The target was barrier-to-autointegration factor.

Target sequence: MSSTSQKHRDFVAEPMGEKPVGSLAGIGDVLGRKLEEKGFDKAYVVLGQFLVLRKDEELFREWLKETCGANAKQSRDCSGCLREWCDAFL

Starting nanobody, numbered sequentially along its chain: QVQLVESGGGLVQAGGSLRLSCAASGRTFGIFLMGWFRQAPGKEREFVAVVWLKGGITDYAHSVKGRFTISRDNAKNTVYLQMNSLKPEDTAVYYCAVYRPSPLVGVEQYWGQGTQVTVSS

Here is the predicted structure of the unmutated complex.
Amino acid sequence: MSSTSQKHRDFVAEPMGEKPVGSLAGIGDVLGRKLEEKGFDKAYVVLGQFLVLRKDEELFREWLKETCGANAKQSRDCSGCLREWCDAFL
Amino acid sequence: QVQLVESGGGLVQAGGSLRLSCAASGRTFGIFLMGWFRQAPGKEREFVAVVWLKGGITDYAHSVKGRFTISRDNAKNTVYLQMNSLKPEDTAVYYCAVYRPSPLVGVEQYWGQGTQVTVSS
């Protein structure tokens, strides 16, 4: 039984292309808008930071909290979504 | 198909300063992130600083925050790293990196050849 959301499963099912940042698990309208205000409007831009941090999920979650105010669950959802996507496509 | 040319490395005494430069050429359209990493002997390559081309947001490794400043010149596709108050612990090969979107895999990452920075005590 999967404990991941449908949003997570949808995101990791295909290349992210030009999908908006709000397509990432854990990133809803509020966090998405905050990220967009800082120029992080596409999921691939956020993937860039994940790769800068060499897929270190703890460091990435700290960055996400500081950047858009994500809570612990939102941060874990987003980092896990990106990690699984990277495992499938990178 | 992005070429990166790094410069500015060298030998400097502790407390001194250096300025690194990295110019990107080739298929630079779409670069959204540029940054610096470093690798000391026997250690893994680690993040130093990045700048987001859209919006100009920066981020730094804790160990260099307050001492290093990343900046960029969009017209020249060039990123700089101003390194002040250098410590022997900053001794490493410094690598420039740039990131472009890739339709198939999300992001393409390109690396420079590295430039040696040596800080003597």

All structures and binding outcomes described here were computed, and none was measured experimentally.

## Step 1: Position 32

Glutamate in place of the binder's Phe32 was predicted to be severely damaging. This CDR1 phenylalanine had rested against Tyr44, Val45 and Gly48 on a target helix, and the variant could not be placed reliably. A carboxylate is probably ill suited to so nonpolar a patch. The starting sequence remained the working design.

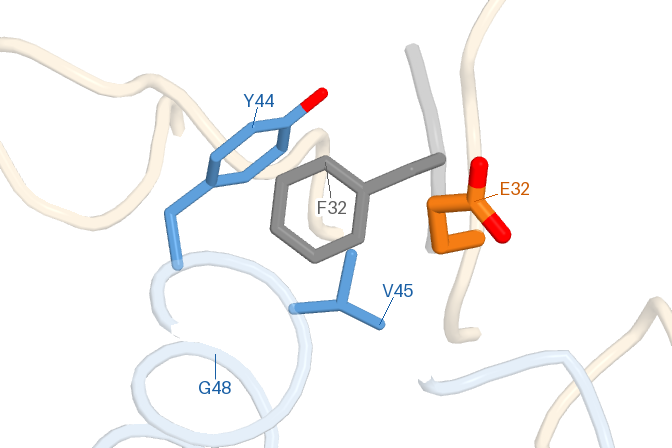
Glutamate in place of Phe32 beside target Tyr44, Val45 and Gly48, with the old side chain gray, the new one orange and the target blue. In every panel, a dashed line is a polar contact in that particular model; the discussion ignores those that don't recur across predictions.

## Step 2: Positions 32 and 101

With leucine in place of Phe32 and valine in place of Pro101, predicted affinity decreased sharply. Both original residues had touched the target's Tyr44, Pro101 doing so from CDR3, and no dependable binding mode remained. Keeping the pair hydrophobic was not enough, although either edit could have been responsible.

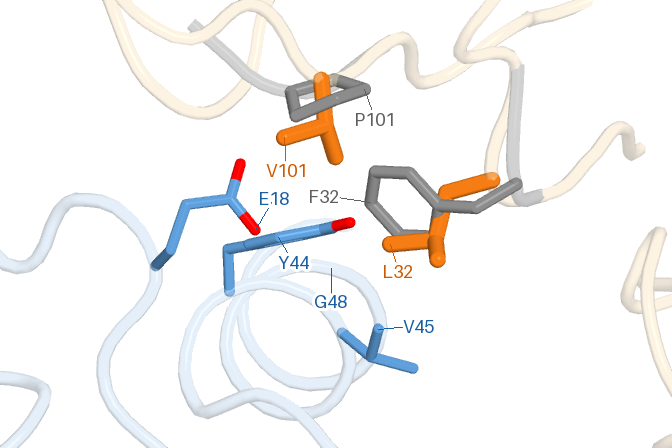
Leucine at 32 and valine at 101, overlaid on the earlier pose near target Tyr44, Val45 and Gly48.

## Step 3: Position 59

Tryptophan in place of Asp59, in CDR2, improved predicted binding. The aspartate had hydrogen-bonded to the target's Gln49. The indole instead reached target Leu53, Leu59, Trp63 and Glu66, forming a hydrogen bond with the last, while the binder's Trp52 also met Trp63. The broader contact plausibly outweighed the lost bond, and the edit was kept.

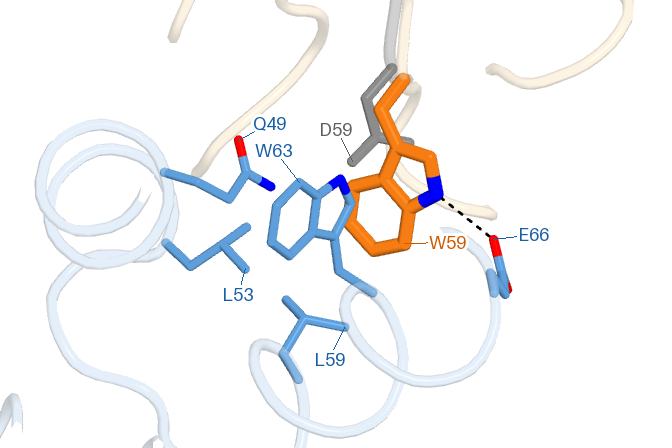
Tryptophan in place of Asp59, with target Gln49, Leu53, Leu59, Trp63 and Glu66.

## Step 4: Positions 104 and 105

A variant with glutamate in place of Leu104 and alanine in place of Val105 was predicted to bind more tightly. Of these CDR3 residues, Leu104 had made no consistent contact and Val105 had lain against the target's Leu90. Glu104 now grazed target Pro15, Trp85 and Phe89, and Ala105 brushed Leu47, Trp85 and Leu90. Such light contacts did not explain the gain or apportion it. Both edits entered the working design.

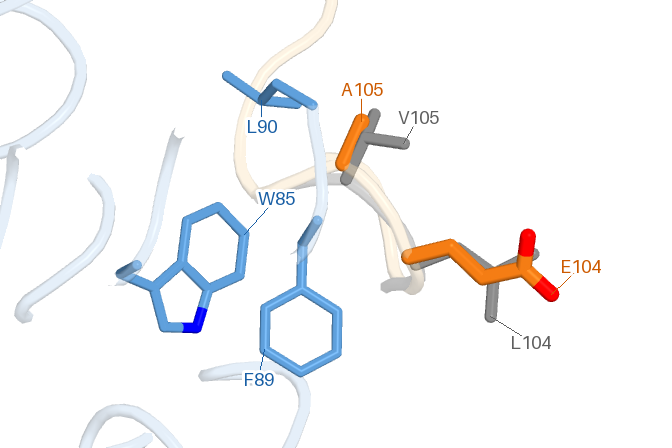
Glutamate at 104 and alanine at 105, near target Trp85, Phe89 and Leu90.

## Step 5: Positions 32, 33 and 57

Valine in place of Phe32, lysine in place of Leu33 and phenylalanine in place of Ile57 together made predicted binding far weaker. Besides the Phe32 patch, these edits affected Leu33's contact with target Gly48 and Val52 and, in CDR2, Ile57's contact with target Phe40. The modelled complex became uncertain. Losing the ring at 32 or burying a charge at 33 could each account for this.

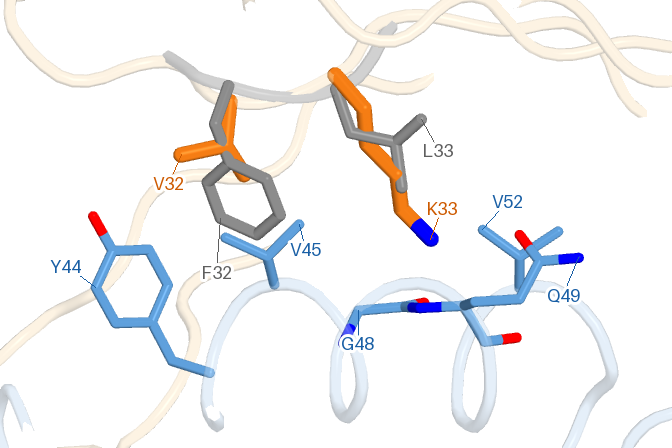
Valine at 32 and lysine at 33, overlaid on the earlier pose near target Tyr44, Val45, Gly48 and Val52.

## Step 6: Positions 33, 57 and 99

Predicted binding was reduced by isoleucine in place of Leu33, phenylalanine in place of Ile57 and methionine in place of Tyr99. Ile33 retained target Gly48 and Val52, whereas Phe57 contacted Lys38 instead of Phe40. In CDR3, Met99 added target Gly48 and Leu51 to the tyrosine's contact with Val52. The binder's His62 also lost a hydrogen bond to the target's Glu62. The lost interactions may have outweighed the new ones, and the edits were discarded.

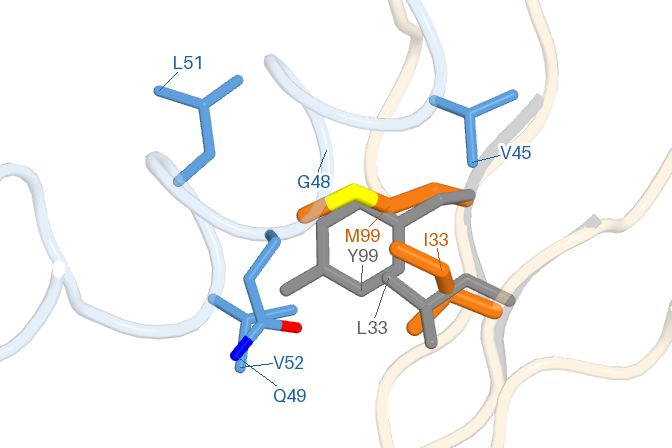
Isoleucine at 33 and methionine at 99, with target Gly48, Leu51 and Val52.

## Step 7: Positions 32, 57 and 101

Arginine in place of Phe32, arginine in place of Ile57 and aspartate in place of Pro101 greatly decreased predicted affinity. No credible arrangement of the complex emerged. Each edit put a charge where a nonpolar residue had met a target ring, either Tyr44 or Phe40, so the cost of stripping water from those charges was a possible cause.

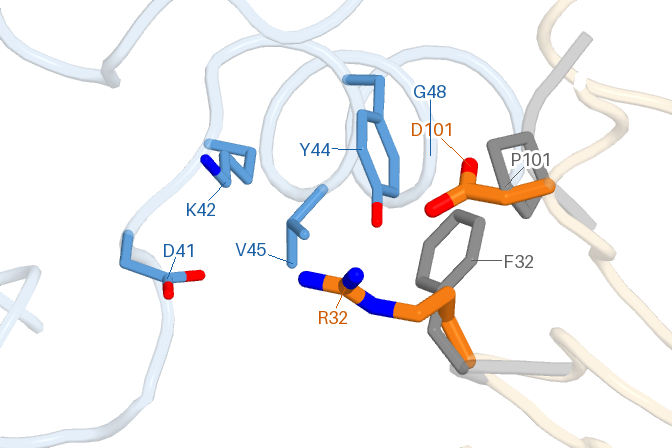
Arginine at 32 and aspartate at 101, overlaid on the earlier pose near target Asp41, Tyr44 and Val45.

## Step 8: Positions 104 and 107

With methionine in place of Glu104 and phenylalanine in place of Val107, the nanobody was predicted to bind much more weakly. Glu104 had only skimmed the target, but Val107, also in CDR3, had sat against its Tyr44, Leu47 and Leu51. The variant's position was unresolved. A ring may have overfilled the valine's space, though that edit was not tested alone.

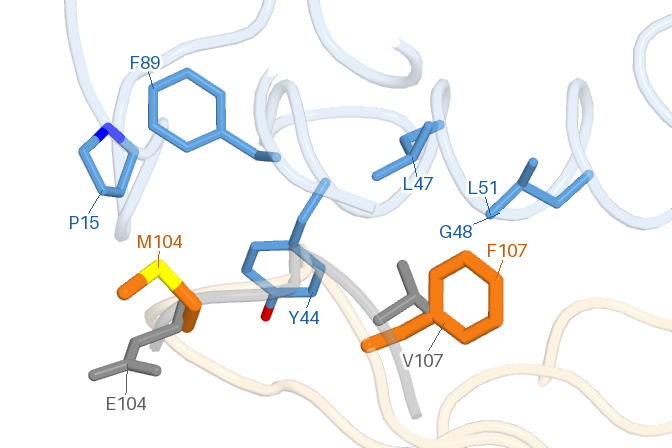
Methionine at 104 and phenylalanine at 107, with target Pro15, Tyr44, Leu47, Leu51 and Phe89.

## Step 9: Position 59

Leucine in place of Trp59 was predicted to be highly damaging. The tryptophan had spanned target Leu53, Leu59, Trp63 and Glu66, and the leucine variant found no reliable placement. Unlike both aspartate and tryptophan, leucine cannot form a side-chain hydrogen bond, which suggested that hydrophobicity alone was insufficient here.

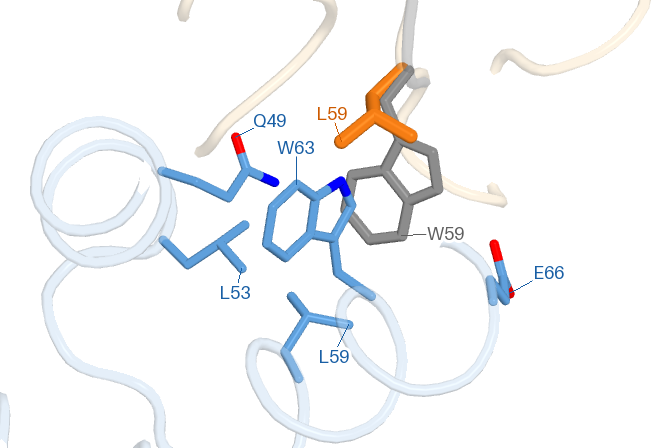
Leucine in place of Trp59, overlaid on the earlier pose near target Gln49, Leu53, Trp63 and Glu66.

## Step 10: Positions 32 and 57

Predicted affinity fell steeply with proline in place of Phe32 and tyrosine in place of Ile57. The original residues had covered the target's Tyr44 patch and Phe40, respectively, and the variant's contacts could not be established. Proline removes the aromatic ring and constrains the backbone, but the bulkier residue at 57 may also have contributed.

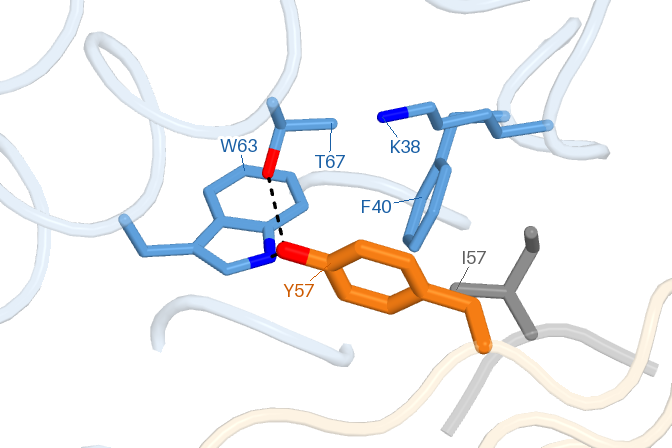
Tyrosine in place of Ile57, with target Lys38, Phe40, Trp63 and Thr67.

## Step 11: Position 32

Isoleucine in place of Phe32, on its own, left predicted binding much weaker. Again the nanobody lacked a convincing placement. Since isoleucine is also hydrophobic, the surface formed by target Tyr44, Val45 and Gly48 appeared to need a particular shape. Glycine has no side chain and leaves a shallow spot on a helix that a flat ring can cover well.

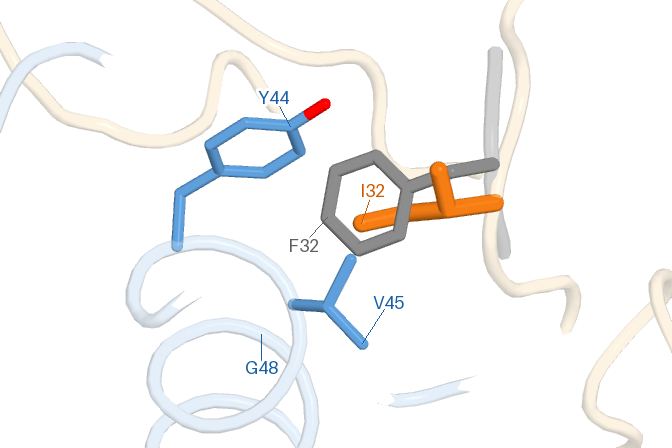
Isoleucine in place of Phe32, with target Tyr44, Val45 and Gly48.

## Step 12: Position 52

Leucine in place of Trp52, in CDR2, was predicted to be advantageous. The tryptophan had contacted target Phe40, Gln49 and Trp63, whereas leucine met Gly39 and Phe40. Elsewhere, binder Leu33 lost target Val52, binder Trp59 lost target Leu53, and a salt bridge from framework Glu44 to the target's Arg54 disappeared. These changes offered no clear reason for the improvement. Leu52 was carried forward.

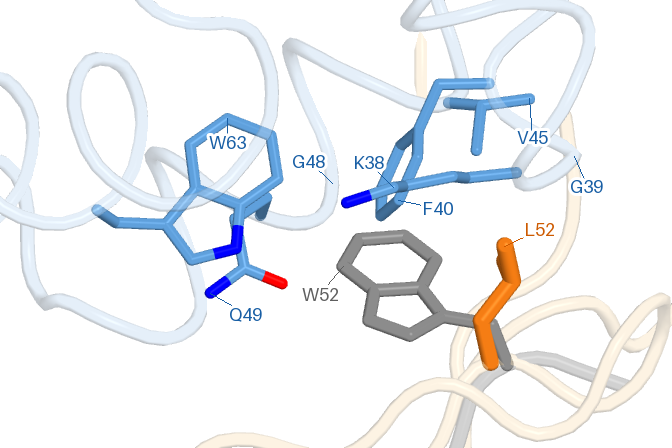
Leucine in place of Trp52, with target Gly39, Phe40, Gln49 and Trp63.

## Step 13: Positions 32, 52 and 57

Tryptophan in place of Phe32, isoleucine in place of Leu52 and valine in place of Ile57 greatly reduced predicted binding. The binding geometry became indeterminate. The indole may have been too large for the target's Tyr44 patch, but the other edits simultaneously reshaped two residues that had touched target Phe40.

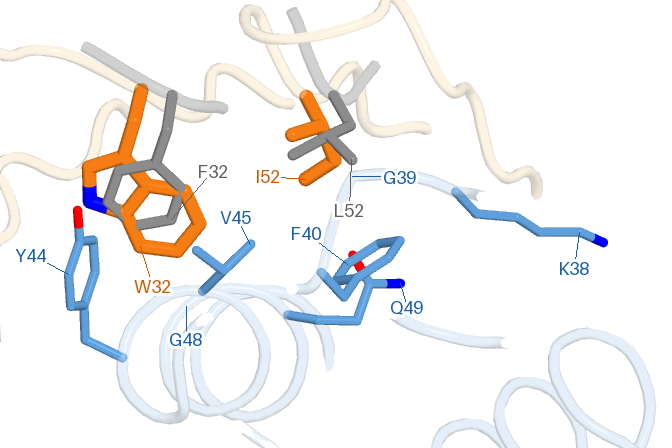
Tryptophan at 32 and isoleucine at 52, with target Gly39, Phe40, Tyr44, Val45 and Gly48.

## Step 14: Position 105

Tyrosine in place of Ala105 left predicted binding essentially unchanged. It traded the alanine's glancing contacts for a firmer one with target Leu90, while binder Ile57 lost touch with target Phe40. Tolerance of such different sizes suggested a peripheral position. The working design kept alanine.

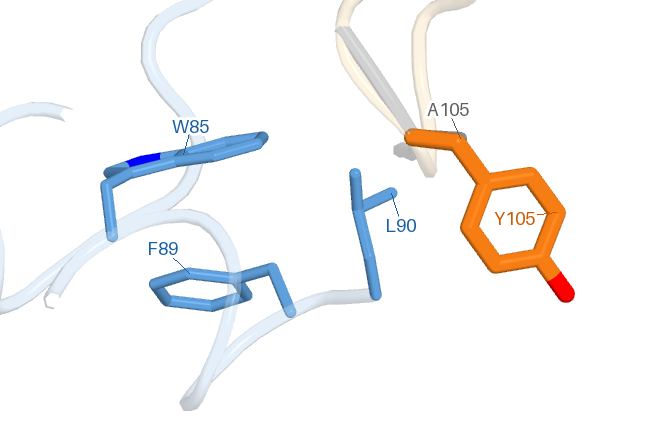
Tyrosine in place of Ala105, with target Trp85, Phe89 and Leu90.

## Step 15: Position 99

With phenylalanine in place of Tyr99, predicted affinity decreased. The ring retained target Val52 and gained Gly48, and the salt bridge from binder Glu44 to target Arg54 returned, although binder Ile57 lost target Phe40. No hydrogen bond to the target had been seen for the tyrosine's hydroxyl, so its value remained unexplained. Tyr99 stayed.

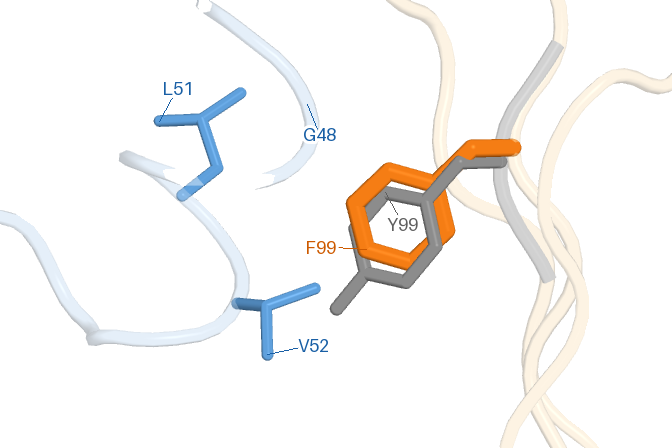
Phenylalanine in place of Tyr99, with target Gly48, Leu51 and Val52.

## Step 16: Positions 29, 52 and 59

Aspartate in place of Phe29, tyrosine in place of Leu52 and aspartate in place of Trp59 gave stronger predicted binding. Position 29, in CDR1, made no steady contact before or after. Tyr52 gave up target Gly39, kept Phe40, added Val45 and Gln49, and hydrogen-bonded to both the side chain and backbone of Gln49. Asp59 exchanged the tryptophan's remaining contacts, target Trp63 and Glu66, for its original bond to Gln49. Binder Glu44 regained its salt bridge and Tyr99 reached target Gly48, while binder Arg45 lost a backbone hydrogen bond to target Arg54. The polar network around Gln49 was a plausible source of the gain, but no edit was isolated. All three were retained.

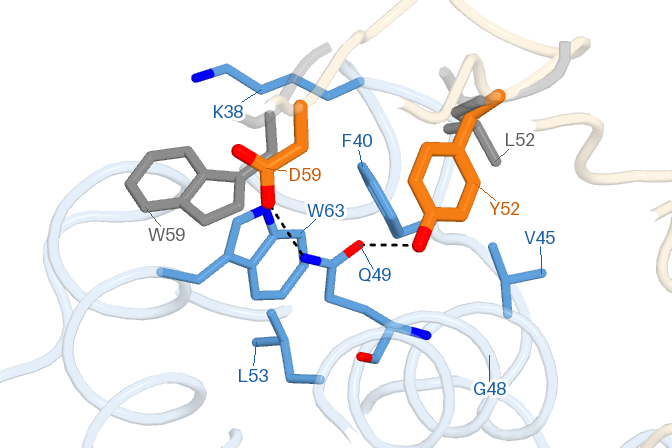
Tyrosine at 52 and aspartate at 59, with target Phe40, Val45, Gln49 and Trp63.

## The resulting design

The best design overall came from step 16 and was predicted, with a confidently modelled interface, to bind far more tightly than the start. It differed from the start at Asp29, Tyr52, Glu104 and Ala105.

Final sequence: QVQLVESGGGLVQAGGSLRLSCAASGRTDGIFLMGWFRQAPGKEREFVAVVYLKGGITDYAHSVKGRFTISRDNAKNTVYLQMNSLKPEDTAVYYCAVYRPSPEAGVEQYWGQGTQVTVSS

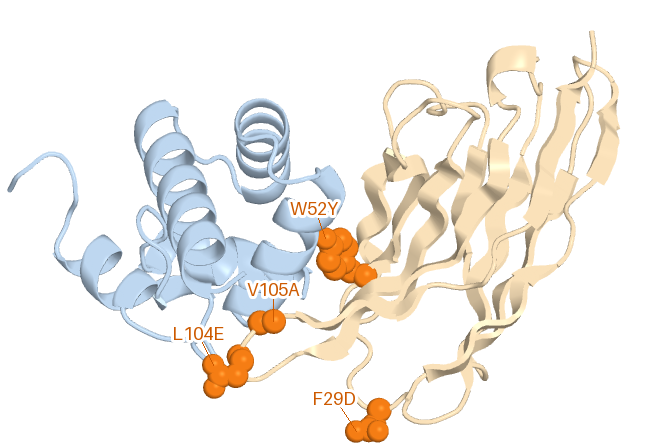
The final complex, with the target pale blue, the binder pale orange and side chains that differ from the start shown as orange spheres.

## What the target favored

The predictions favored nonpolar coverage of the target helix bearing Tyr44, Val45, Gly48 and Val52. Binder Phe32 appeared central, since every variant replacing it was predicted to bind far more weakly, including those with glutamate or isoleucine alone. Leu33, Pro101 and Val107 flanked it, though they were only edited in combinations. Tyr99, preferred over phenylalanine, joined the unedited Phe37, Phe47 and Val50 around target Val52.

Near target Phe40 and Gln49, the favored combination was tyrosine at 52, a hydrogen-bonding residue at 59 and the original Ile57. At the margins, binder Lys54 and Glu44 formed salt bridges with target Asp41 and Arg54, while position 105 accepted small or large side chains. The predictions argued against replacing Phe32, against leucine at 59 and, less conclusively, against charge on the nonpolar patch or extra bulk at 57 and 107.